# Fitting a nanobody to an Enterococcus DUF5405 protein

A protein surface that mixes charged and oily side chains poses an awkward chemical problem. Covering the oily ones is favorable, but burying the charges beside them strips away water that a binder has to replace with polar partners. The target here, a DUF5405 domain-containing protein from Enterococcus, presents just such a mixture.

Target sequence: MLNMRVLDYQITSDENSVSVNKARISEKNGKEVFSLVGHYPTLEMALRGVQKHYTLGEGTEIQTISDYRKALEKVHEAFQIELEEAE

Starting nanobody: QVQLQESGGGLVQAGGSLRLSCAASGTTISRRIMGWYRQAPGKEREFVATILAGDGAGYADSVKGRFTISRDNAKNTVYLQMNSLKPEDTAVYYCAVYPSLRNNAPYWGQGTQVTVSS

Structure prediction before any mutation:
């Protein structure tokens, strides 16, 4: 069963699917809250969902092609750390 | 044992800026949830800002747009940049780090005084 964090995403699994949830902060009390990003048939697809959500879901952070490239590099680095720890 | 040491507080005039620092020892702060809280005399401690494990940030409504939380993993330090300060921002500011299990209270620093004069 998967139970991991990549950036601010929580990735969990059951026998049927891999679920991705995004952590956010409640402005009222600073408590961590979660929003569903999606359900995916495999971890590979879930990681692609994280990449898409991270790079395309934050419009104020992505104003130039350079901003987009930096966001992709951060996602790729986060995936590499998880892959190396799994080995 | 986890220790947090805040610094950078002081007296500043309204409209001014301060940058608070929180140096951690006894733990690394990378991929940890860290926060800033404040407590004015006679009031309860209130949320100011939190930075998530993946560096997403959240702010209280009263400081949004004026304050920015950030971290430097190489220096094991969390920052709070405070701009456009108001007298109502006067408080002791506390740094906090949350255990990875989240079923425990955070570790608190000793606090740094921020005083904003009119």
């Amino acid at each position: 069963m998967l139970n991991m964090r990549v950036l601010d995403y929580q990735i969990t699994s059951d026998e049927n699917s891999v679920s991705v949830n995004k952590a956010r902060i409640s402005e009222k009390n600073g408590k961590e809250v979660f929003s569903l990003v999606g359900h995916y048939p495999t971890l590979e697809m879930a990681l692609r969902g994280v990449q898409k959500h991270y790079t395309l879901g934050e419009g104020t952070e992505i104003q130039t092609i350079s901003d987009y490239r930096k966001a992709l590099e951060k996602v790729h680095e986060a995936f590499q750390i998880e892959l190396e720890e799994a080995e | 044992q986890v220790q947090l040491q805040e610094s950078g507080g002081g007296l500043v005039q309204a409209g001014g800026s301060l940058r608070l620092s929180c140096a951690a020892s006894g733990t690394t702060i990378s991929r940890r949830i860290m926060g800033w809280y404040r407590q004015a005399p006679g009031k309860e401690r209130e949320f100011v800002a939190t930075i998530l494990a993946g560096d997403g940030a959240g702010y209280a409504d009263s400081v949004k747009g004026r304050f920015t939380i950030s971290r430097d993993n190489a220096k094991n330090t969390v920052y709070l940049q405070m701009n456009s300060l108001k007298p109502e921002d006067t408080a002791v500011y506390y740094c906090a780090v949350y255990p990875s299990l989240r079923n425990n209270a955070p570790y608190w620093g000793q606090g740094t005084q921020v005083t904003v004069s009119s």

Every structure below is generated by a model, and every effect on binding is predicted rather than measured. Numbering is sequential along each chain, with no antibody scheme. Substitutions are always in the binder, and each variant is compared with its parent, the best design so far.

At the start, the binder leans on its CDR2 loop, which covers target I25, hydrogen bonds to target D8 and forms a salt bridge with target K74.

## G58D + Y59E

Is predicted binding up, down or flat after G58D + Y59E? Down. In the parent's CDR2, G58 grazes target I25 and Y59 grazes target E27. New carboxylates near that glutamate could be repelled, but the variant has no reliable pose in which to check this.

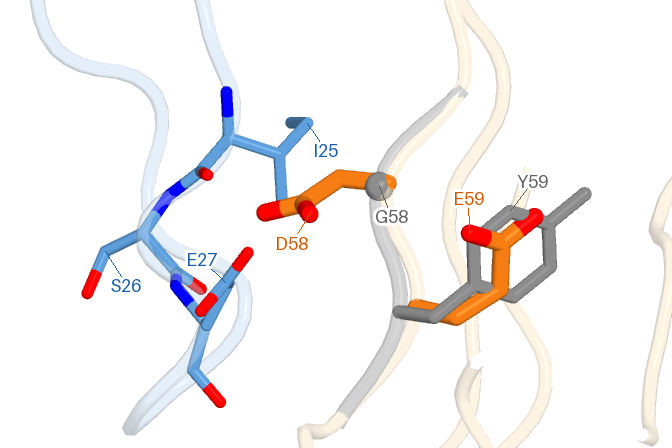
G58D + Y59E is laid onto the parent's pose, with old side chains gray, new ones orange and target I25, S26 and E27 blue. These views use one predicted model apiece and draw its polar contacts as dashes; some don't hold up in repeat predictions, and the text doesn't count them.

## I33K + L52H

Does I33K + L52H retain less predicted affinity than the parent? Yes, it retains less. Binder L52 in CDR2 rests against target D8, A23, R24, I25 and E32, while I33 in CDR1 just reaches E32. The model cannot place the variant with confidence. Making both side chains polar may sacrifice useful nonpolar packing.

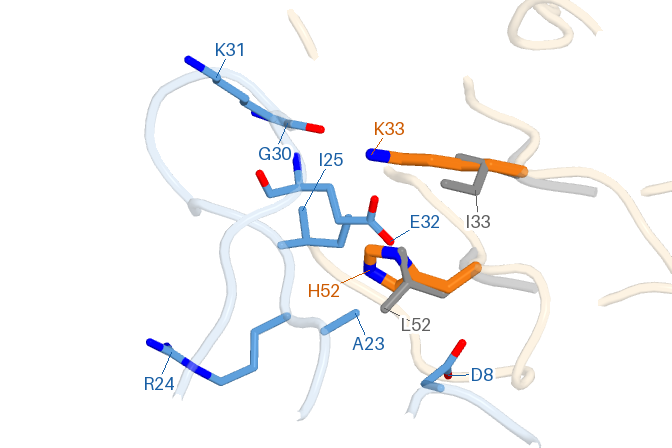
L52H and I33K are overlaid on the parent's pose near target D8, A23, R24, I25 and E32.

## T50R + G54K + G58P

Suppose we introduce T50R + G54K + G58P. Is binding predicted to drop? Yes, and no dependable pose emerges. In the parent, T50 touches target I25 and the G54 backbone hydrogen bonds to target D8. Two long cations and a rigid proline could crowd or reshape CDR2.

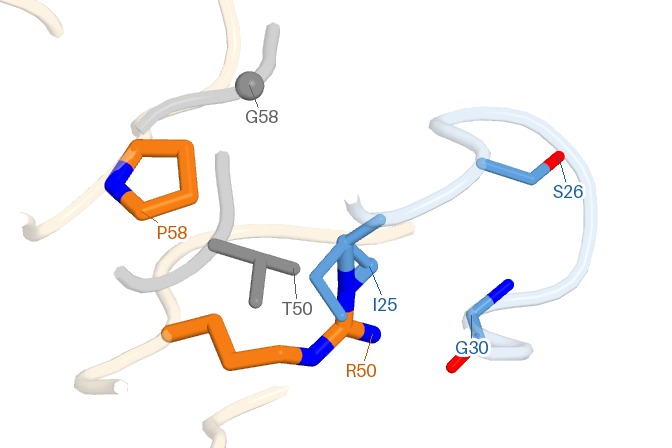
T50R and G58P appear with target I25, S26 and G30.

## I33Y + Y59S

Which way does computed affinity move with I33Y + Y59S? Downward. Binder I33 and Y59 only brush target E32 and E27, respectively. With the variant's placement unresolved, such light contacts do not explain the loss.

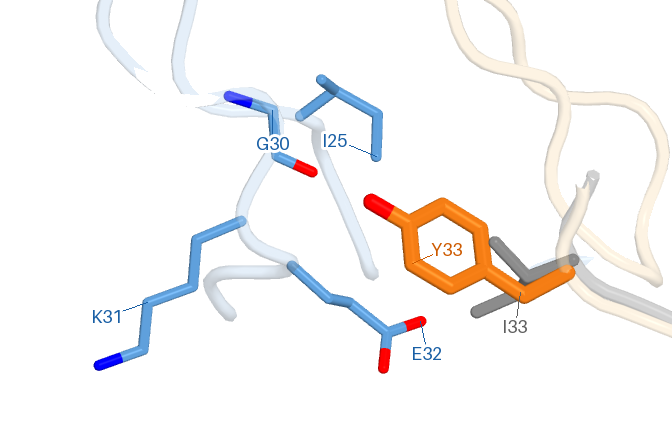
I33Y is superimposed on the parent's pose beside target I25, G30, K31 and E32.

## A53L + D55G + G56N

Does A53L + D55G + G56N weaken or strengthen modelled binding? It weakens it. In CDR2, A53 and G56 hydrogen bond through their backbones to target D8, and D55 pairs with target K74. The new geometry is uncertain, but glycine cannot form that salt bridge, which is one plausible cost.

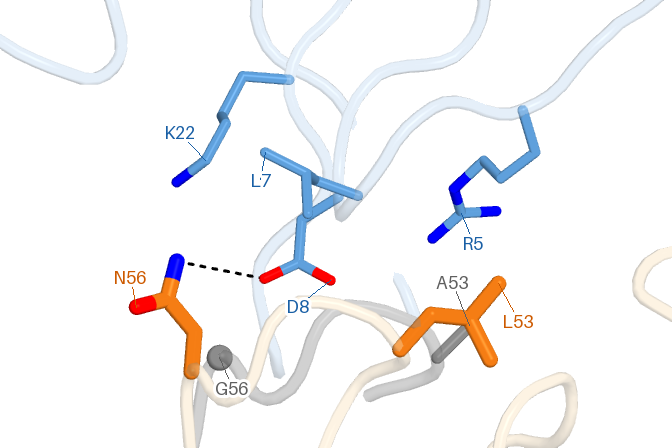
A53L and G56N are shown with target R5, L7, D8 and K22.

## L52F + G56F

If we ordered L52F + G56F, should we expect better or worse binding? Worse. Aromatic rings replace the binder's well-packed leucine and a glycine whose backbone meets target D8. They may be too bulky here, though there is no trustworthy pose to confirm it.

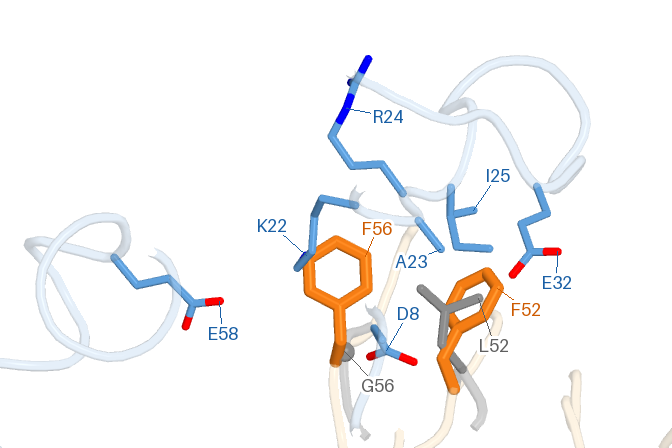
L52F and G56F are laid over the parent's pose near target D8, A23, R24 and I25.

## T50S + L52W + Y59D

Up, down or flat: where does predicted binding go after T50S + L52W + Y59D? Down, with no settled pose. Binder T50 and L52 both lie against target I25, so shrinking one and enlarging the other may spoil the fit. The aspartate could also be repelled by target E27.

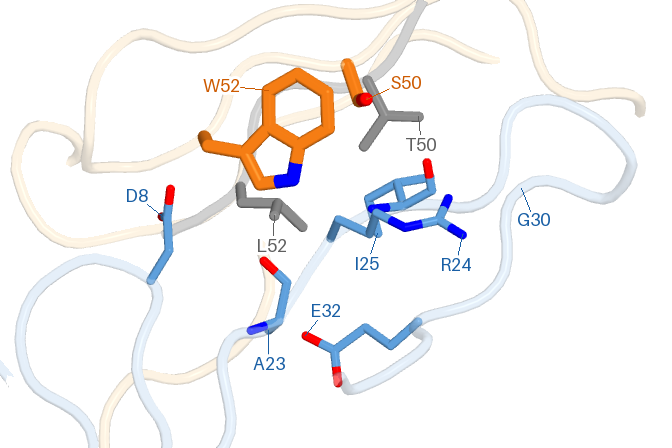
L52W and T50S appear beside target D8, A23, R24 and I25.

## L52V + G54D

Does L52V + G54D keep less computed affinity than the parent? Yes, it keeps less. Valine has a shorter reach than leucine, and G54D adds an acid where the binder backbone meets acidic target D8. Either could hurt, but the modelled arrangement is too uncertain to say.

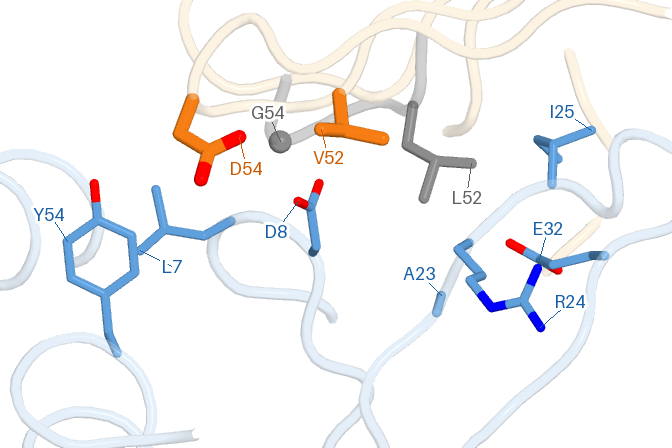
L52V and G54D are drawn with target L7, D8, A23 and I25.

## G58V + R102V

Assume G58V + R102V goes in. Is binding predicted to fall? Yes. Binder G58 hardly meets target I25, and R102 in CDR3 has no consistent partner. The variant cannot be placed reliably, and the contacts offer no clear cause.

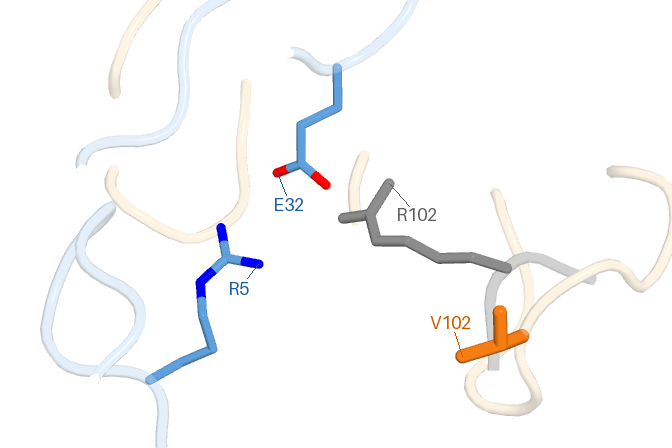
R102V is overlaid on the parent's pose with target R5 and E32.

## R31I + L52M + N103V

In which direction does predicted affinity move with R31I + L52M + N103V? Upward, and this variant becomes the parent. In CDR1, R31 gives up a salt bridge with target E85, and the isoleucine settles against target L7 and helix residues A78, I81 and E82. That largely nonpolar patch should suit a branched hydrocarbon.

The pose shifts as well. Binder T28 now touches target I81 and hydrogen bonds to E85, while binder R32 pairs with target E82. Binder G56 loses its hydrogen bond to target D8, M52 packs against only D8 and R24, and V103 in CDR3 has no stable contact. The new grip on the helix is a plausible source of the gain, but no single substitution can be credited.

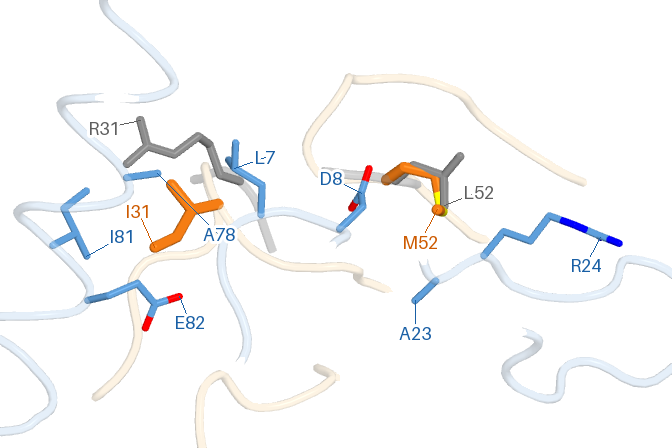
L52M and R31I are shown with the old binder laid onto the new pose, near target L7, D8, R24, A78, I81 and E82.

## T27S + T50M

Is T27S + T50M predicted to weaken or strengthen binding? To weaken it greatly. T27 in CDR1 only skims target E85, whereas T50 sits against target I25. Methionine may not fit in the threonine's space, although no convincing pose is available to show it.

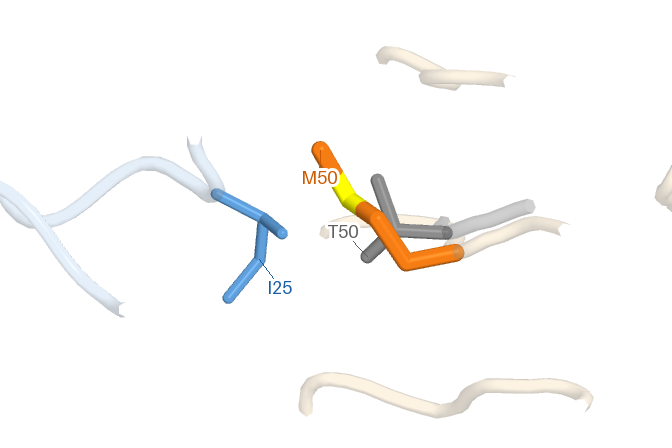
T50M appears next to target I25.

## Y59W + Y98M + R102L

Would an order for Y59W + Y98M + R102L buy better or worse predicted binding? Worse. Y98 in CDR3 lies against target I25 and E32, the binder's Y59 backbone hydrogen bonds to target E27, and R102 brushes target N3. The variant's position is unclear, but losing the ring over I25 may contribute.

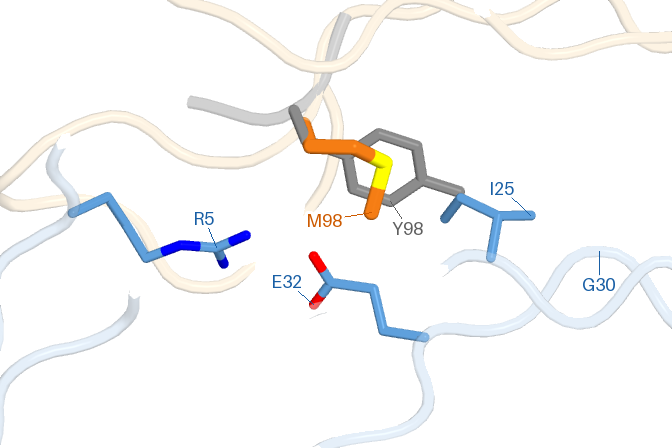
Y98M is shown among target R5, I25, G30 and E32.

## I31R + G58Y + R102F

Is computed binding up, down or flat after I31R + G58Y + R102F? Far down, with no reliable pose. Binder G58 and R102 have little contact to lose. Restoring arginine at 31 puts a charge where isoleucine covers target L7, A78 and I81, a likely cost that this variant does not isolate.

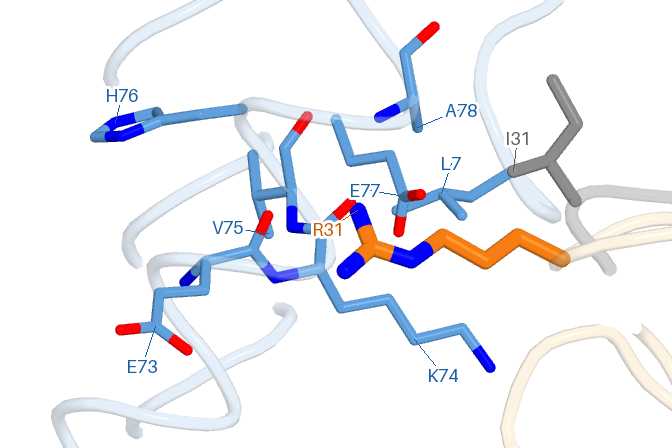
I31R is laid onto the parent's pose beside target L7, K74, E77 and A78.

## G58Y + P106L

Does G58Y + P106L retain less predicted affinity than the parent? No, it holds more, and both substitutions carry forward. Where glycine merely grazes target E27, tyrosine lies against R24, I25 and E27. Binder M52 also gains target A23 and I25, which binder I33 stops packing against.

Position 106 in CDR3 has no lasting contact before or after, so the ring filling open space is the likelier explanation. G58Y also appears in the previous variant, a reminder that companions can mask what a substitution offers.

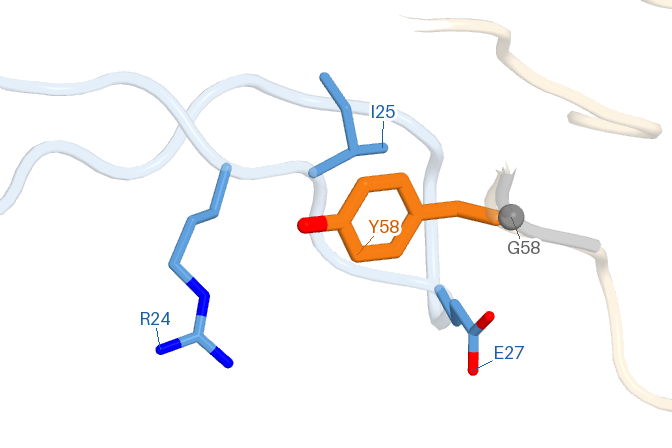
G58Y is drawn with target R24, I25 and E27.

## I29V + P99S

Suppose we add I29V + P99S. Is binding predicted to drop? No, it is predicted to rise, making this the new parent. Neither new residue touches the target consistently, and the backbone hydrogen bond from P99 to target R5 is lost. Nearby in CDR3, however, S100 now meets R5 and V103 reaches target E32 and F34. Removing proline may let the loop settle, though I29V in CDR1 could also matter.

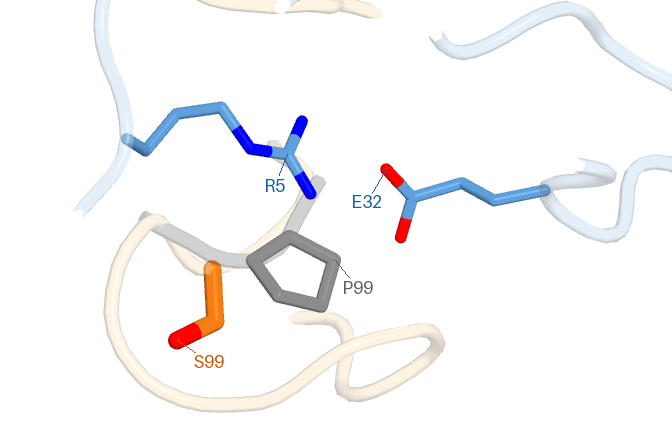
P99S appears with target R5 and E32.

## I33E + Y58V

Which way does modelled affinity go with I33E + Y58V? Sharply downward. Binder E33 gains a salt bridge with target R5 but sits close to target D8 and E32, where repulsion may outweigh it. Meanwhile, V58 fails to reach target R24, and binder Y59 loses its backbone hydrogen bond to target E27.

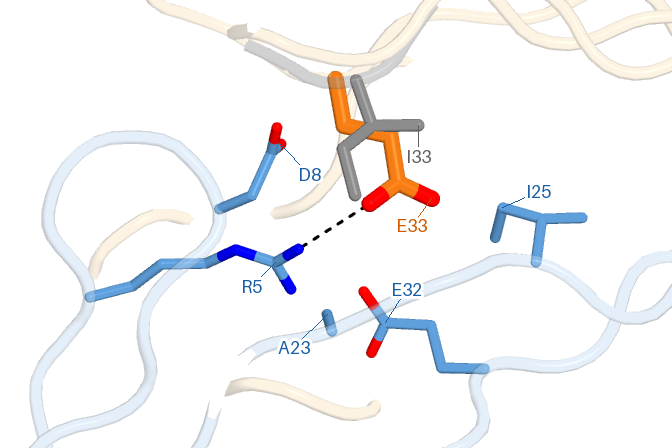
I33E is shown among target R5, D8, A23, I25 and E32.

## I31T + N104S

Does I31T + N104S weaken or strengthen predicted binding? It weakens it. The smaller T31 keeps target L7 and A78 but loses I81 and E82, and binder T28 and R32 lose their respective polar links to target E85 and E82. In CDR3, S104 preserves the hydrogen bonding to target E32 but not the packing against K31 and E32. Both sites may need the larger side chain.

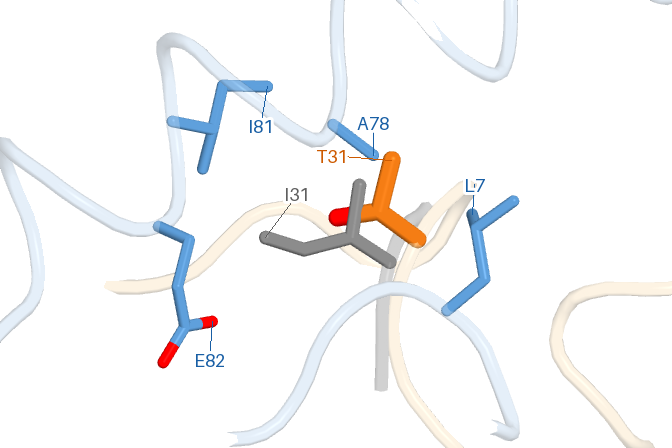
I31T is drawn beside target L7, A78, I81 and E82.

## G54I + Y59I + V103A

Should someone ordering G54I + Y59I + V103A expect better or worse binding? Worse. I54 keeps its backbone bond to target D8 and adds packing against target L7, D8, Y9, K22, Y54 and K74. Yet binder I59 loses the backbone bond to target E27, and A103 loses target E32. The added contact may not offset those losses, or may itself be crowding.

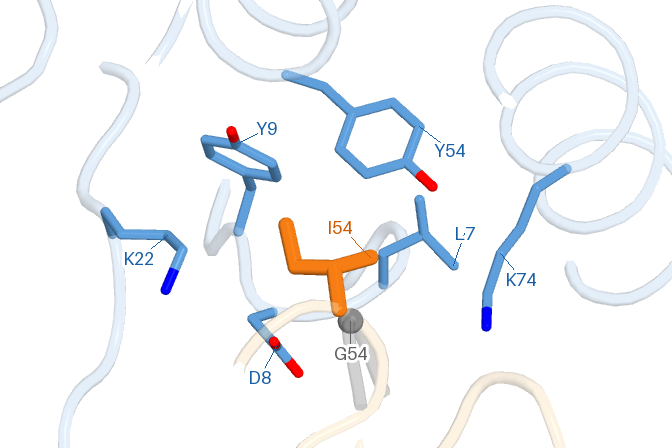
G54I appears with target L7, D8, Y9, K22, Y54 and K74.

## I31L + Y58L + Y98F

Up, down or flat: what is predicted for binding after I31L + Y58L + Y98F? Down by a lot. L31 trades target E82 for K74 and E77, and binder T28 loses its hold on the helix. L58 misses target R24, while F98 lacks the hydroxyl that bonds to the backbone of target G30. These mild-looking substitutions may add up to a poor fit across all three loops.

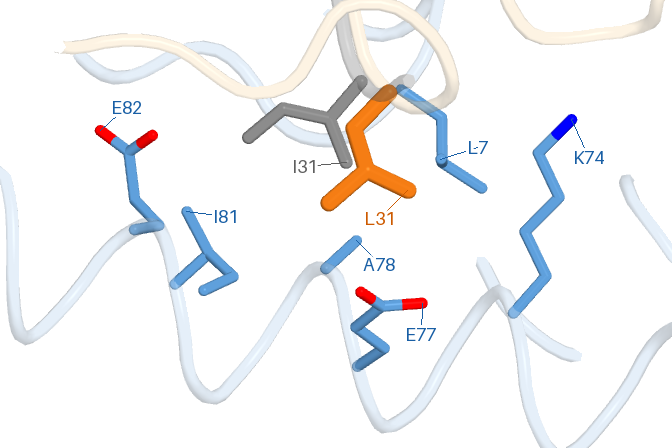
I31L is shown with target L7, K74, E77, A78, I81 and E82.

## The resulting design

The best design carries I29V + R31I + L52M + G58Y + P99S + N103V + P106L. It is predicted to bind far better than the start, with moderate confidence in the modelled interface.

Final nanobody: QVQLQESGGGLVQAGGSLRLSCAASGTTVSIRIMGWYRQAPGKEREFVATIMAGDGAYYADSVKGRFTISRDNAKNTVYLQMNSLKPEDTAVYYCAVYSSLRVNALYWGQGTQVTVSS

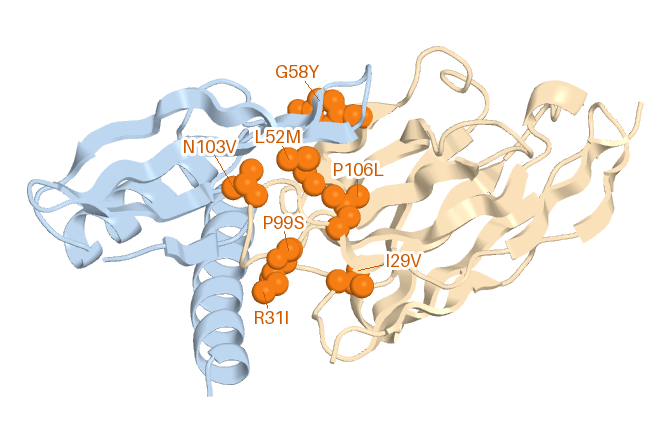
The final complex shows the target in pale blue and the binder in pale orange, with changed side chains as orange spheres.

## What this target wants

The predictions favor covering two nonpolar patches. Target L7, A78 and I81 suit isoleucine at binder position 31, where variants containing arginine, threonine or leucine all fare worse. Target I25 is surrounded by binder F47, T50, M52, Y58 and Y98. The favored designs keep a compact threonine at 50 and tyrosines at 58 and 98, apparently for reach and for a hydrogen-bonding hydroxyl, respectively. Binder V103 extends the cover to target F34.

Around these patches, the predictions favor polar partners for the target's charges. Binder T28 and R32 meet the helix glutamates, D55 pairs with target K74, K64 pairs with target E27, and N104 hydrogen bonds to target E32. The small binder residues A53 and G54 offer their backbones to target D8.

They disfavor new acids near target D8, E27 and E32, extra bulk at binder positions 50, 54 and 56, and aromatic rings at 52. Because every variant combines substitutions, these are trends across the predictions, with no position tested alone.